# Substitutions in a minibinder against a DUF305 domain-containing protein

The target is a DUF305 domain-containing protein from Georgfuchsia toluolica.

Target sequence: MGGSDVPARYGATFARFASGMDLGMDKMMRDMHAPGYTGNADVDFLAMMIPHHEGAVEMARLVLIHGRDPLTRKLAEEIIASQVVEIEGMKRRLAILSAKSGPERDEFPALAGTRGSP

Starting binder sequence: MSEELSKEEKEFLKAIIDAFEKLVKEILDESDDPKTAFSLLKLFLKNLAKQGFNPEKIKEKKDAIDRMEKEAKDGDDDAKLILEFLEALRKLV

Every structure and every change in binding described here is computed, not measured.

## E8Y

Problem: Glu8, in the binder's first helix, only grazes the target's Arg92. Predict the direction in which E8Y shifts affinity.

Solution: Downward; predicted affinity drops. Tyr8 rests against Arg92, so the added contact does not explain the loss. The rigid ring may simply fit poorly here. The starting design remains the current lead.

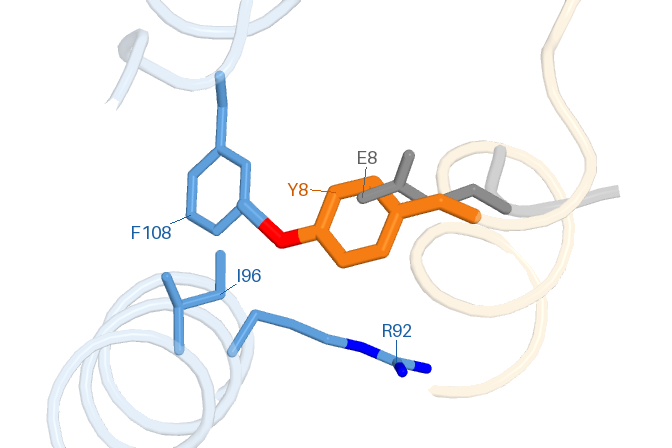
E8Y near the target's Arg92, Ile96 and Phe108, with the old side chain gray, the new one orange and target residues blue. In every panel, a dashed line is a polar contact in that particular model; the description keeps to bonds found in a majority of the models.

## N47Q

Problem: Asn47, in the binder's second helix, lies against the target's Ala81 and Ser82. Is N47Q expected to compromise binding relative to the current lead?

Solution: No, it is a predicted improvement. Gln47 keeps both contacts and also reaches the target's Val85, probably because its extra methylene lets it cover more of that helix. This mutant becomes the current lead.

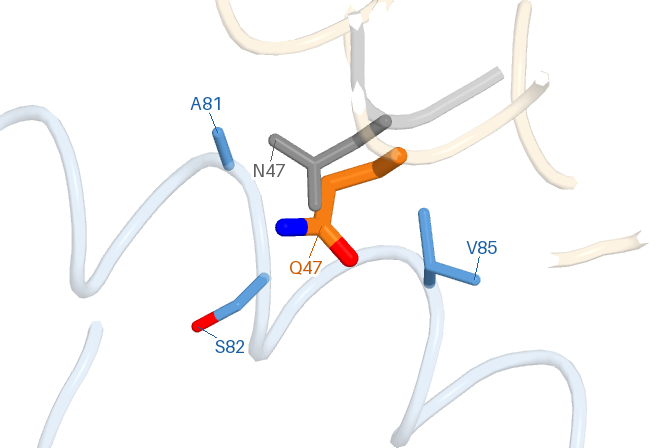
N47Q with the target's Ala81, Ser82 and Val85.

## D18N

Problem: Asp18, in the binder's first helix, has no lasting contact with the target. Does D18N weaken modelled binding?

Solution: No, predicted binding looks unaffected. Asn18 also stays clear of the target, which suggests that this charge matters little to the interface. The current lead keeps Asp18.

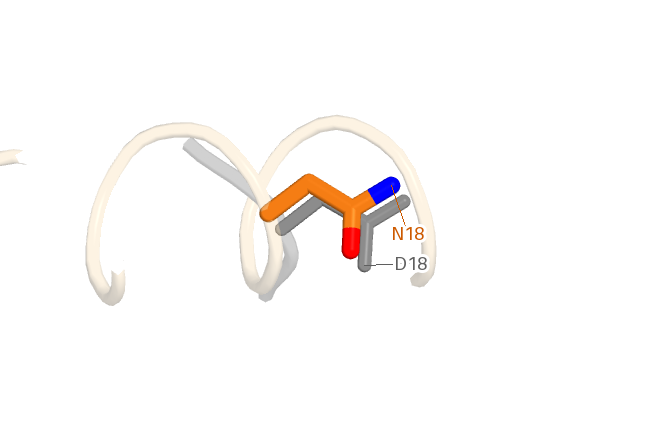
D18N, with no target residue close enough to draw.

## F44Y

Problem: Phe44, in the binder's second helix, just brushes the target's Ala81. Predict which way F44Y moves affinity.

Solution: Sharply downward; computed affinity falls far, and the mutant has no reliable placement on the target. Tyrosine adds only a hydroxyl, but that group may be crowded or left without a hydrogen-bond partner. Phe44 stays.

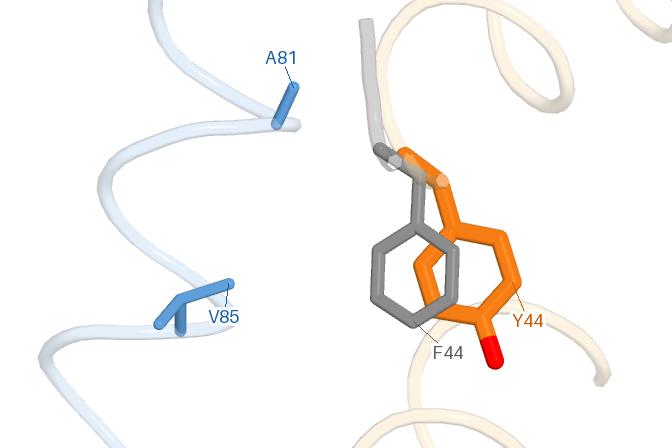
F44Y with the target's Ala81 and Val85.

## D33R

Problem: Asp33, in the loop between the binder's first two helices, forms a salt bridge with the target's Arg73. Is D33R predicted to compromise binding?

Solution: Yes, it compromises modelled binding. Arg33 puts a positive charge beside Arg73. Losing the salt bridge is the likely cost, and repulsion may add to it. Asp33 is retained.

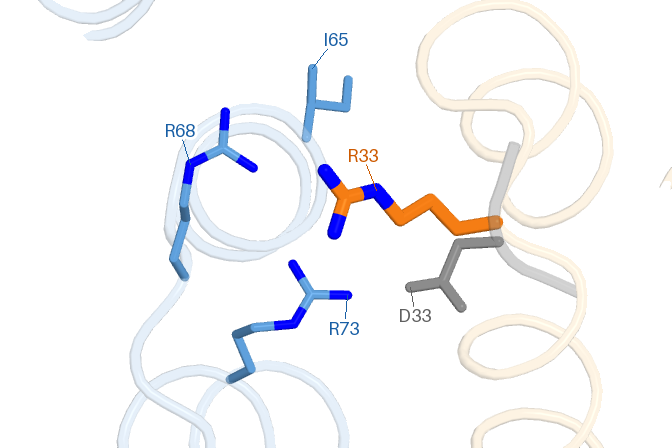
D33R with the target's Ile65, Arg68 and Arg73.

## I16F

Problem: Ile16, in the binder's first helix, sits against the target's Val85 and Glu88. Does I16F weaken predicted binding?

Solution: Yes, predicted binding weakens greatly, and the complex can no longer be modelled with confidence. A space that suits isoleucine is probably too tight for a broad aromatic ring. The current lead keeps Ile16.

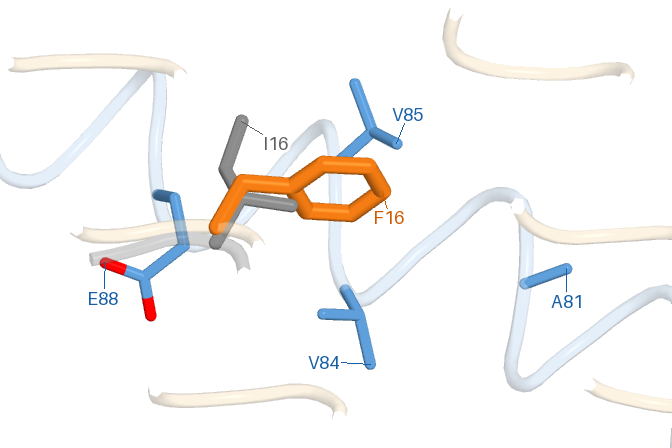
I16F with the target's Ala81, Val84, Val85 and Glu88.

## Q51M

Problem: Gln51, in the binder's second helix, leans on the target's Val85. Predict the direction in which Q51M shifts affinity.

Solution: Downward; affinity is expected to drop. Met51 still meets Val85, so the contacts offer no clear reason. A polar tip may suit this spot better than a hydrophobic one, even beside a valine. Gln51 stays.

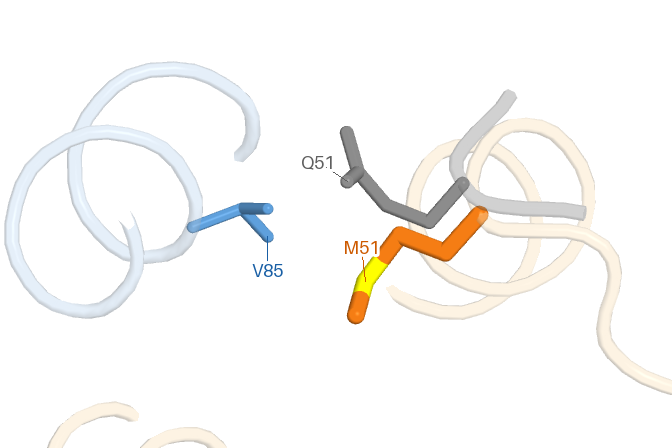
Q51M with the target's Val85.

## Q47E

Problem: The binder's Gln47 spans the target's Ala81, Ser82 and Val85. Is Q47E expected to compromise binding relative to the current lead?

Solution: No, its predicted binding roughly matches. Glu47 touches the same residues. Glutamate and glutamine are nearly identical in shape, so reach seems to count for more here than charge. With no clear gain, Gln47 is kept.

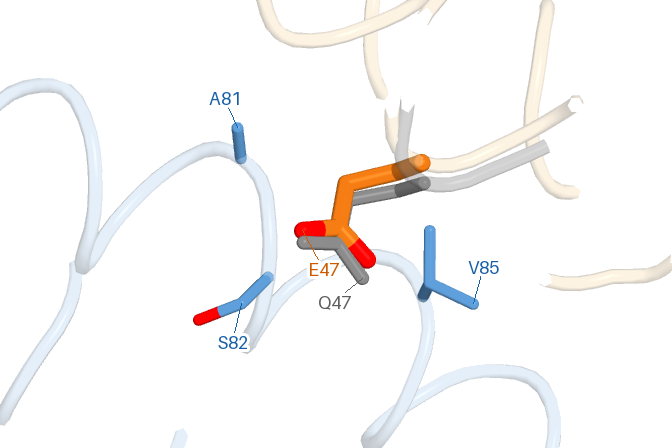
Q47E with the target's Ala81, Ser82 and Val85.

## E8M

Problem: The binder's Glu8 makes only glancing contact with the target's Arg92. Does E8M weaken computed binding?

Solution: No, binding looks unaffected in the prediction. Met8 lies against the target's Arg92 and Ile96. Its flexible chain may settle more easily than tyrosine's ring did, but neither mutant benefits from added contact here. Glu8 remains.

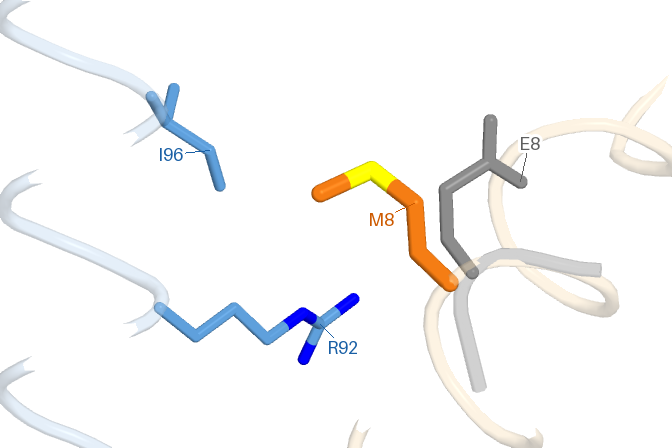
E8M with the target's Arg92 and Ile96.

## I27V

Problem: Ile27, in the binder's first helix, presses against the target's Arg61. Predict how I27V shifts affinity.

Solution: Downward; modelled affinity drops. Val27, one carbon smaller, hardly reaches Arg61. The hydrocarbon stem of an arginine offers a useful packing surface, and the missing carbon probably loosens that fit. Ile27 is retained.

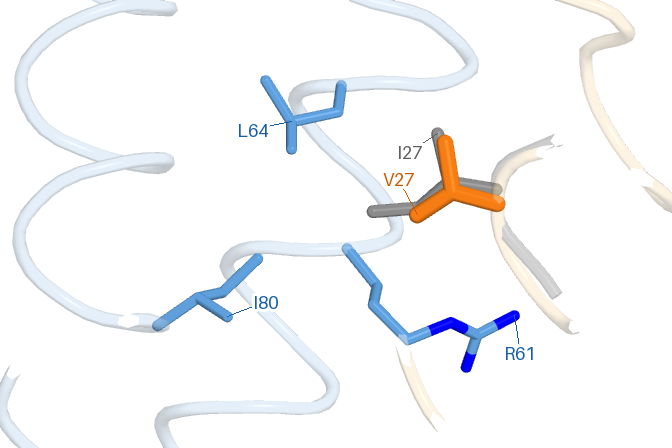
I27V with the target's Arg61, Leu64 and Ile80.

## E3Y

Problem: Glu3, in the loop at the binder's N-terminus, makes no consistent contact with the target. Is E3Y predicted to compromise binding?

Solution: No, it about matches the current lead in predicted binding. Tyr3 finds no stable partner either, presumably because this end of the chain lies outside the interface. Glu3 stays.

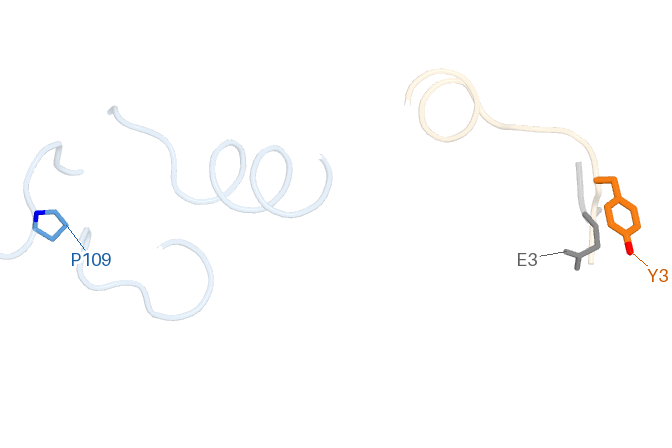
E3Y with the target's Pro109.

## F20R

Problem: Phe20, in the binder's first helix, lightly touches the target's Ile80 and Val84. Does F20R weaken modelled binding?

Solution: Yes, predicted binding is far weaker, and no dependable arrangement of the complex emerges. Arginine likely forces a charge into hydrophobic surroundings, and losing the ring may also disturb the binder's own packing. The current lead keeps Phe20.

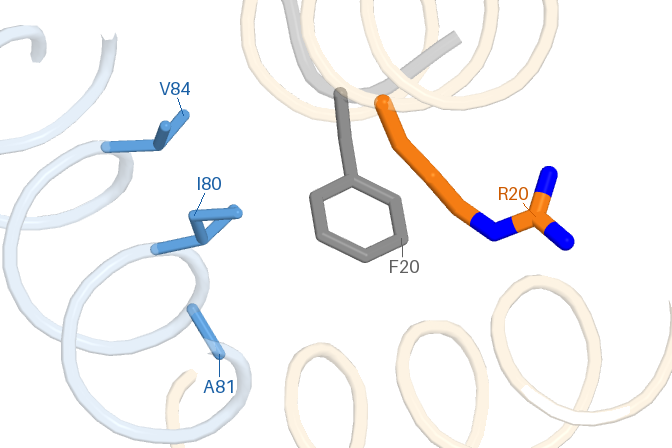
F20R with the target's Ile80, Ala81 and Val84.

## Q47A

Problem: The binder's Gln47 rests on the target's Ala81, Ser82 and Val85. Predict the direction in which Q47A moves affinity.

Solution: Downward; computed affinity falls. Ala47 holds on to Val85 but loses Ala81 and Ser82. Taken with asparagine and glutamate, this suggests that the position needs a side chain long enough to cover the whole patch. Gln47 remains.

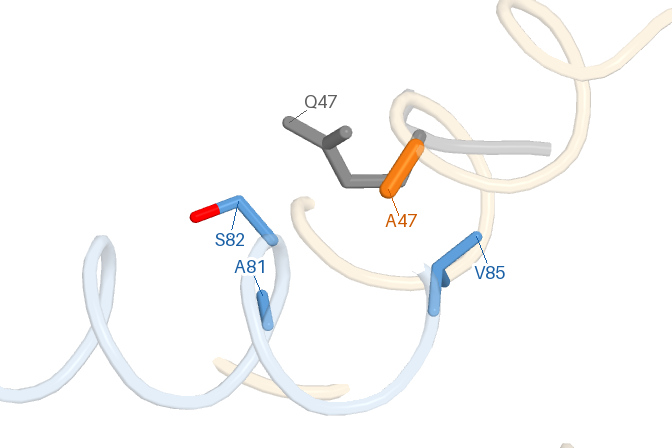
Q47A with the target's Ala81, Ser82 and Val85.

## D33N

Problem: The binder's loop residue Asp33 pairs with the target's Arg73 in a salt bridge. Is D33N expected to compromise binding relative to the current lead?

Solution: Yes, predicted binding suffers. Asn33 keeps aspartate's shape but only skims Arg73. Since both neutral and positive replacements lose ground, the negative charge itself appears to matter. Asp33 stays.

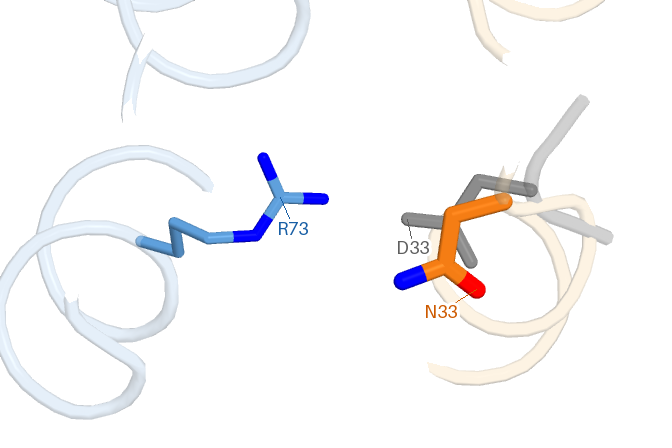
D33N with the target's Arg73.

## Q51W

Problem: The binder's Gln51 lies against the target's Val85. Does Q51W weaken predicted binding?

Solution: Yes, modelled binding weakens greatly. Trp51 touches Val85 and also the target's Glu86, so lost contact is not the explanation. As with methionine, a less polar side chain may be unwelcome, and tryptophan's bulk could add strain. Gln51 is retained.

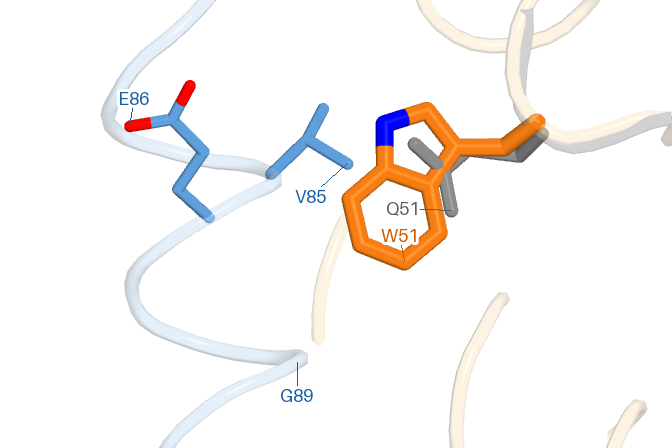
Q51W with the target's Val85, Glu86 and Gly89.

## A15R

Problem: Ala15, in the binder's first helix, scarcely touches the target's Glu88. Predict which way A15R shifts affinity.

Solution: Neither direction; predicted affinity is about unchanged. Arg15 lies along Glu88 and forms a salt bridge with it. The attraction may be offset by the cost of shedding water and fixing a flexible side chain in place. Ala15 stays.

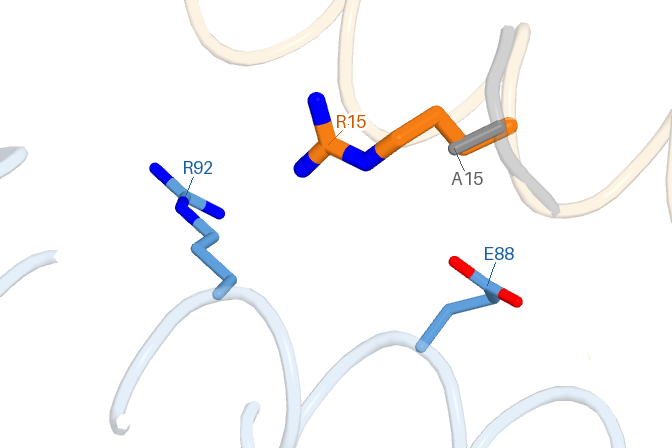
A15R with the target's Glu88 and Arg92.

## E3D

Problem: Glu3, near the binder's N-terminus, has no regular partner on the target. Is E3D predicted to compromise binding?

Solution: No, computed binding is on a par with the current lead. Asp3 likewise makes no lasting contact. Together with tyrosine, it suggests that the target is indifferent to this position. Glu3 is kept.

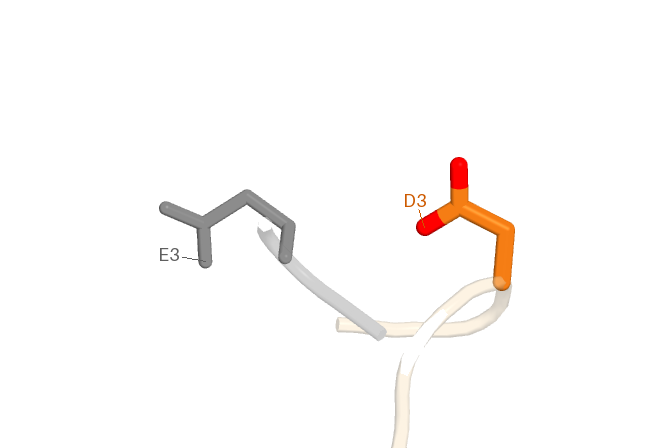
E3D, with the old binder laid onto the new pose and no target residue close enough to draw.

## E30K

Problem: Glu30, in the binder's first helix, forms a salt bridge with the target's Arg61 and rests on its Ile65. Does E30K weaken modelled binding?

Solution: Yes, predicted binding weakens. Lys30 still covers Ile65 but cannot pair with the positive Arg61, and the missing salt bridge is the likely cause. Glu30 remains.

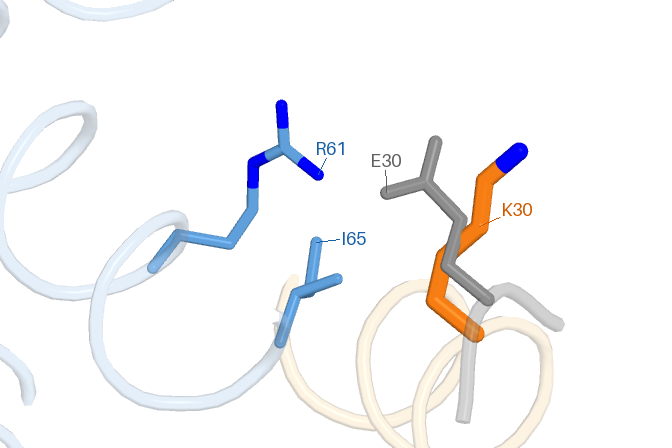
E30K with the target's Arg61 and Ile65.

## L23V

Problem: Leu23, in the binder's first helix, sits against the target's Val57. Predict the direction in which L23V shifts affinity.

Solution: Sharply upward; predicted affinity rises by a large margin. Val23 keeps Val57 and gains the target's Ile80. A smaller residue touching more of the target suggests that its compact shape lets the surfaces settle closer together. This mutant becomes the current lead.

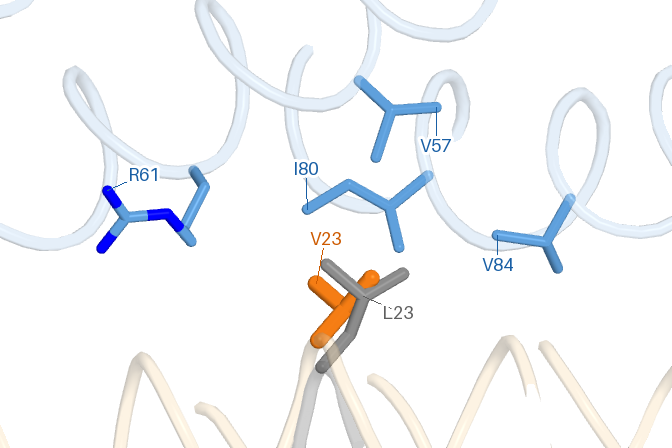
L23V with the target's Val57, Arg61, Ile80 and Val84.

## What the target wants from a binder

The best design overall is L23V + N47Q, with a confidently modelled interface and far better predicted binding than the start.

Final binder sequence: MSEELSKEEKEFLKAIIDAFEKVVKEILDESDDPKTAFSLLKLFLKQLAKQGFNPEKIKEKKDAIDRMEKEAKDGDDDAKLILEFLEALRKLV

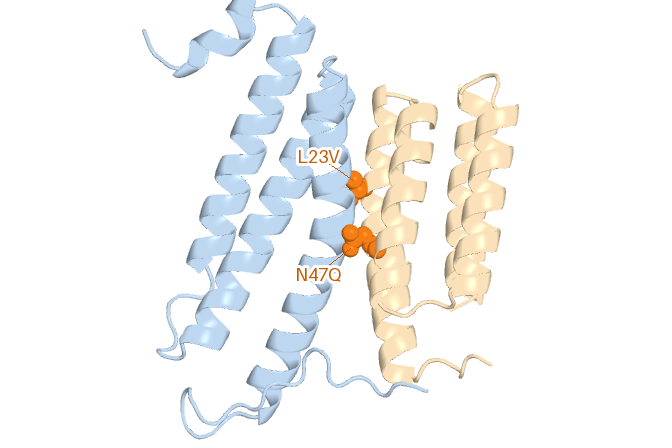
The whole final complex, with the target pale blue, the binder pale orange and the side chains that differ from the start as orange spheres.

The predictions favor closely fitted hydrophobic side chains along the binder's first helix. Compact Val23 meets the target's Val57 and Ile80, Ile27 reaches its Arg61, Ile16 covers its Val85 and Glu88, and Phe20 rests on its Val84. Size appears to need tuning at each position, since valine helps at 23 and hurts at 27.

They also favor acidic partners for the target's arginines: binder Glu30 for Arg61 and binder Asp33 for Arg73. On the binder's second helix, they prefer a side chain of glutamine's length at 47, neutral or acidic, across the target's Ala81, Ser82 and Val85, along with glutamine at 51 and phenylalanine at 44. The binder's Phe12, Ala19, Glu26, Thr36, Ser39, Leu40 and Leu43 also contact the target, but their preferences are untested.

The predictions argue against an aromatic ring at binder position 16, a positive charge at 20, a hydroxyl on the ring at 44, hydrophobic replacements at 51, and loss of the acids at 30 and 33. The substitutions tried at 3 and 18 make little difference, and those at 8 and 15 add contacts with no predicted gain in binding.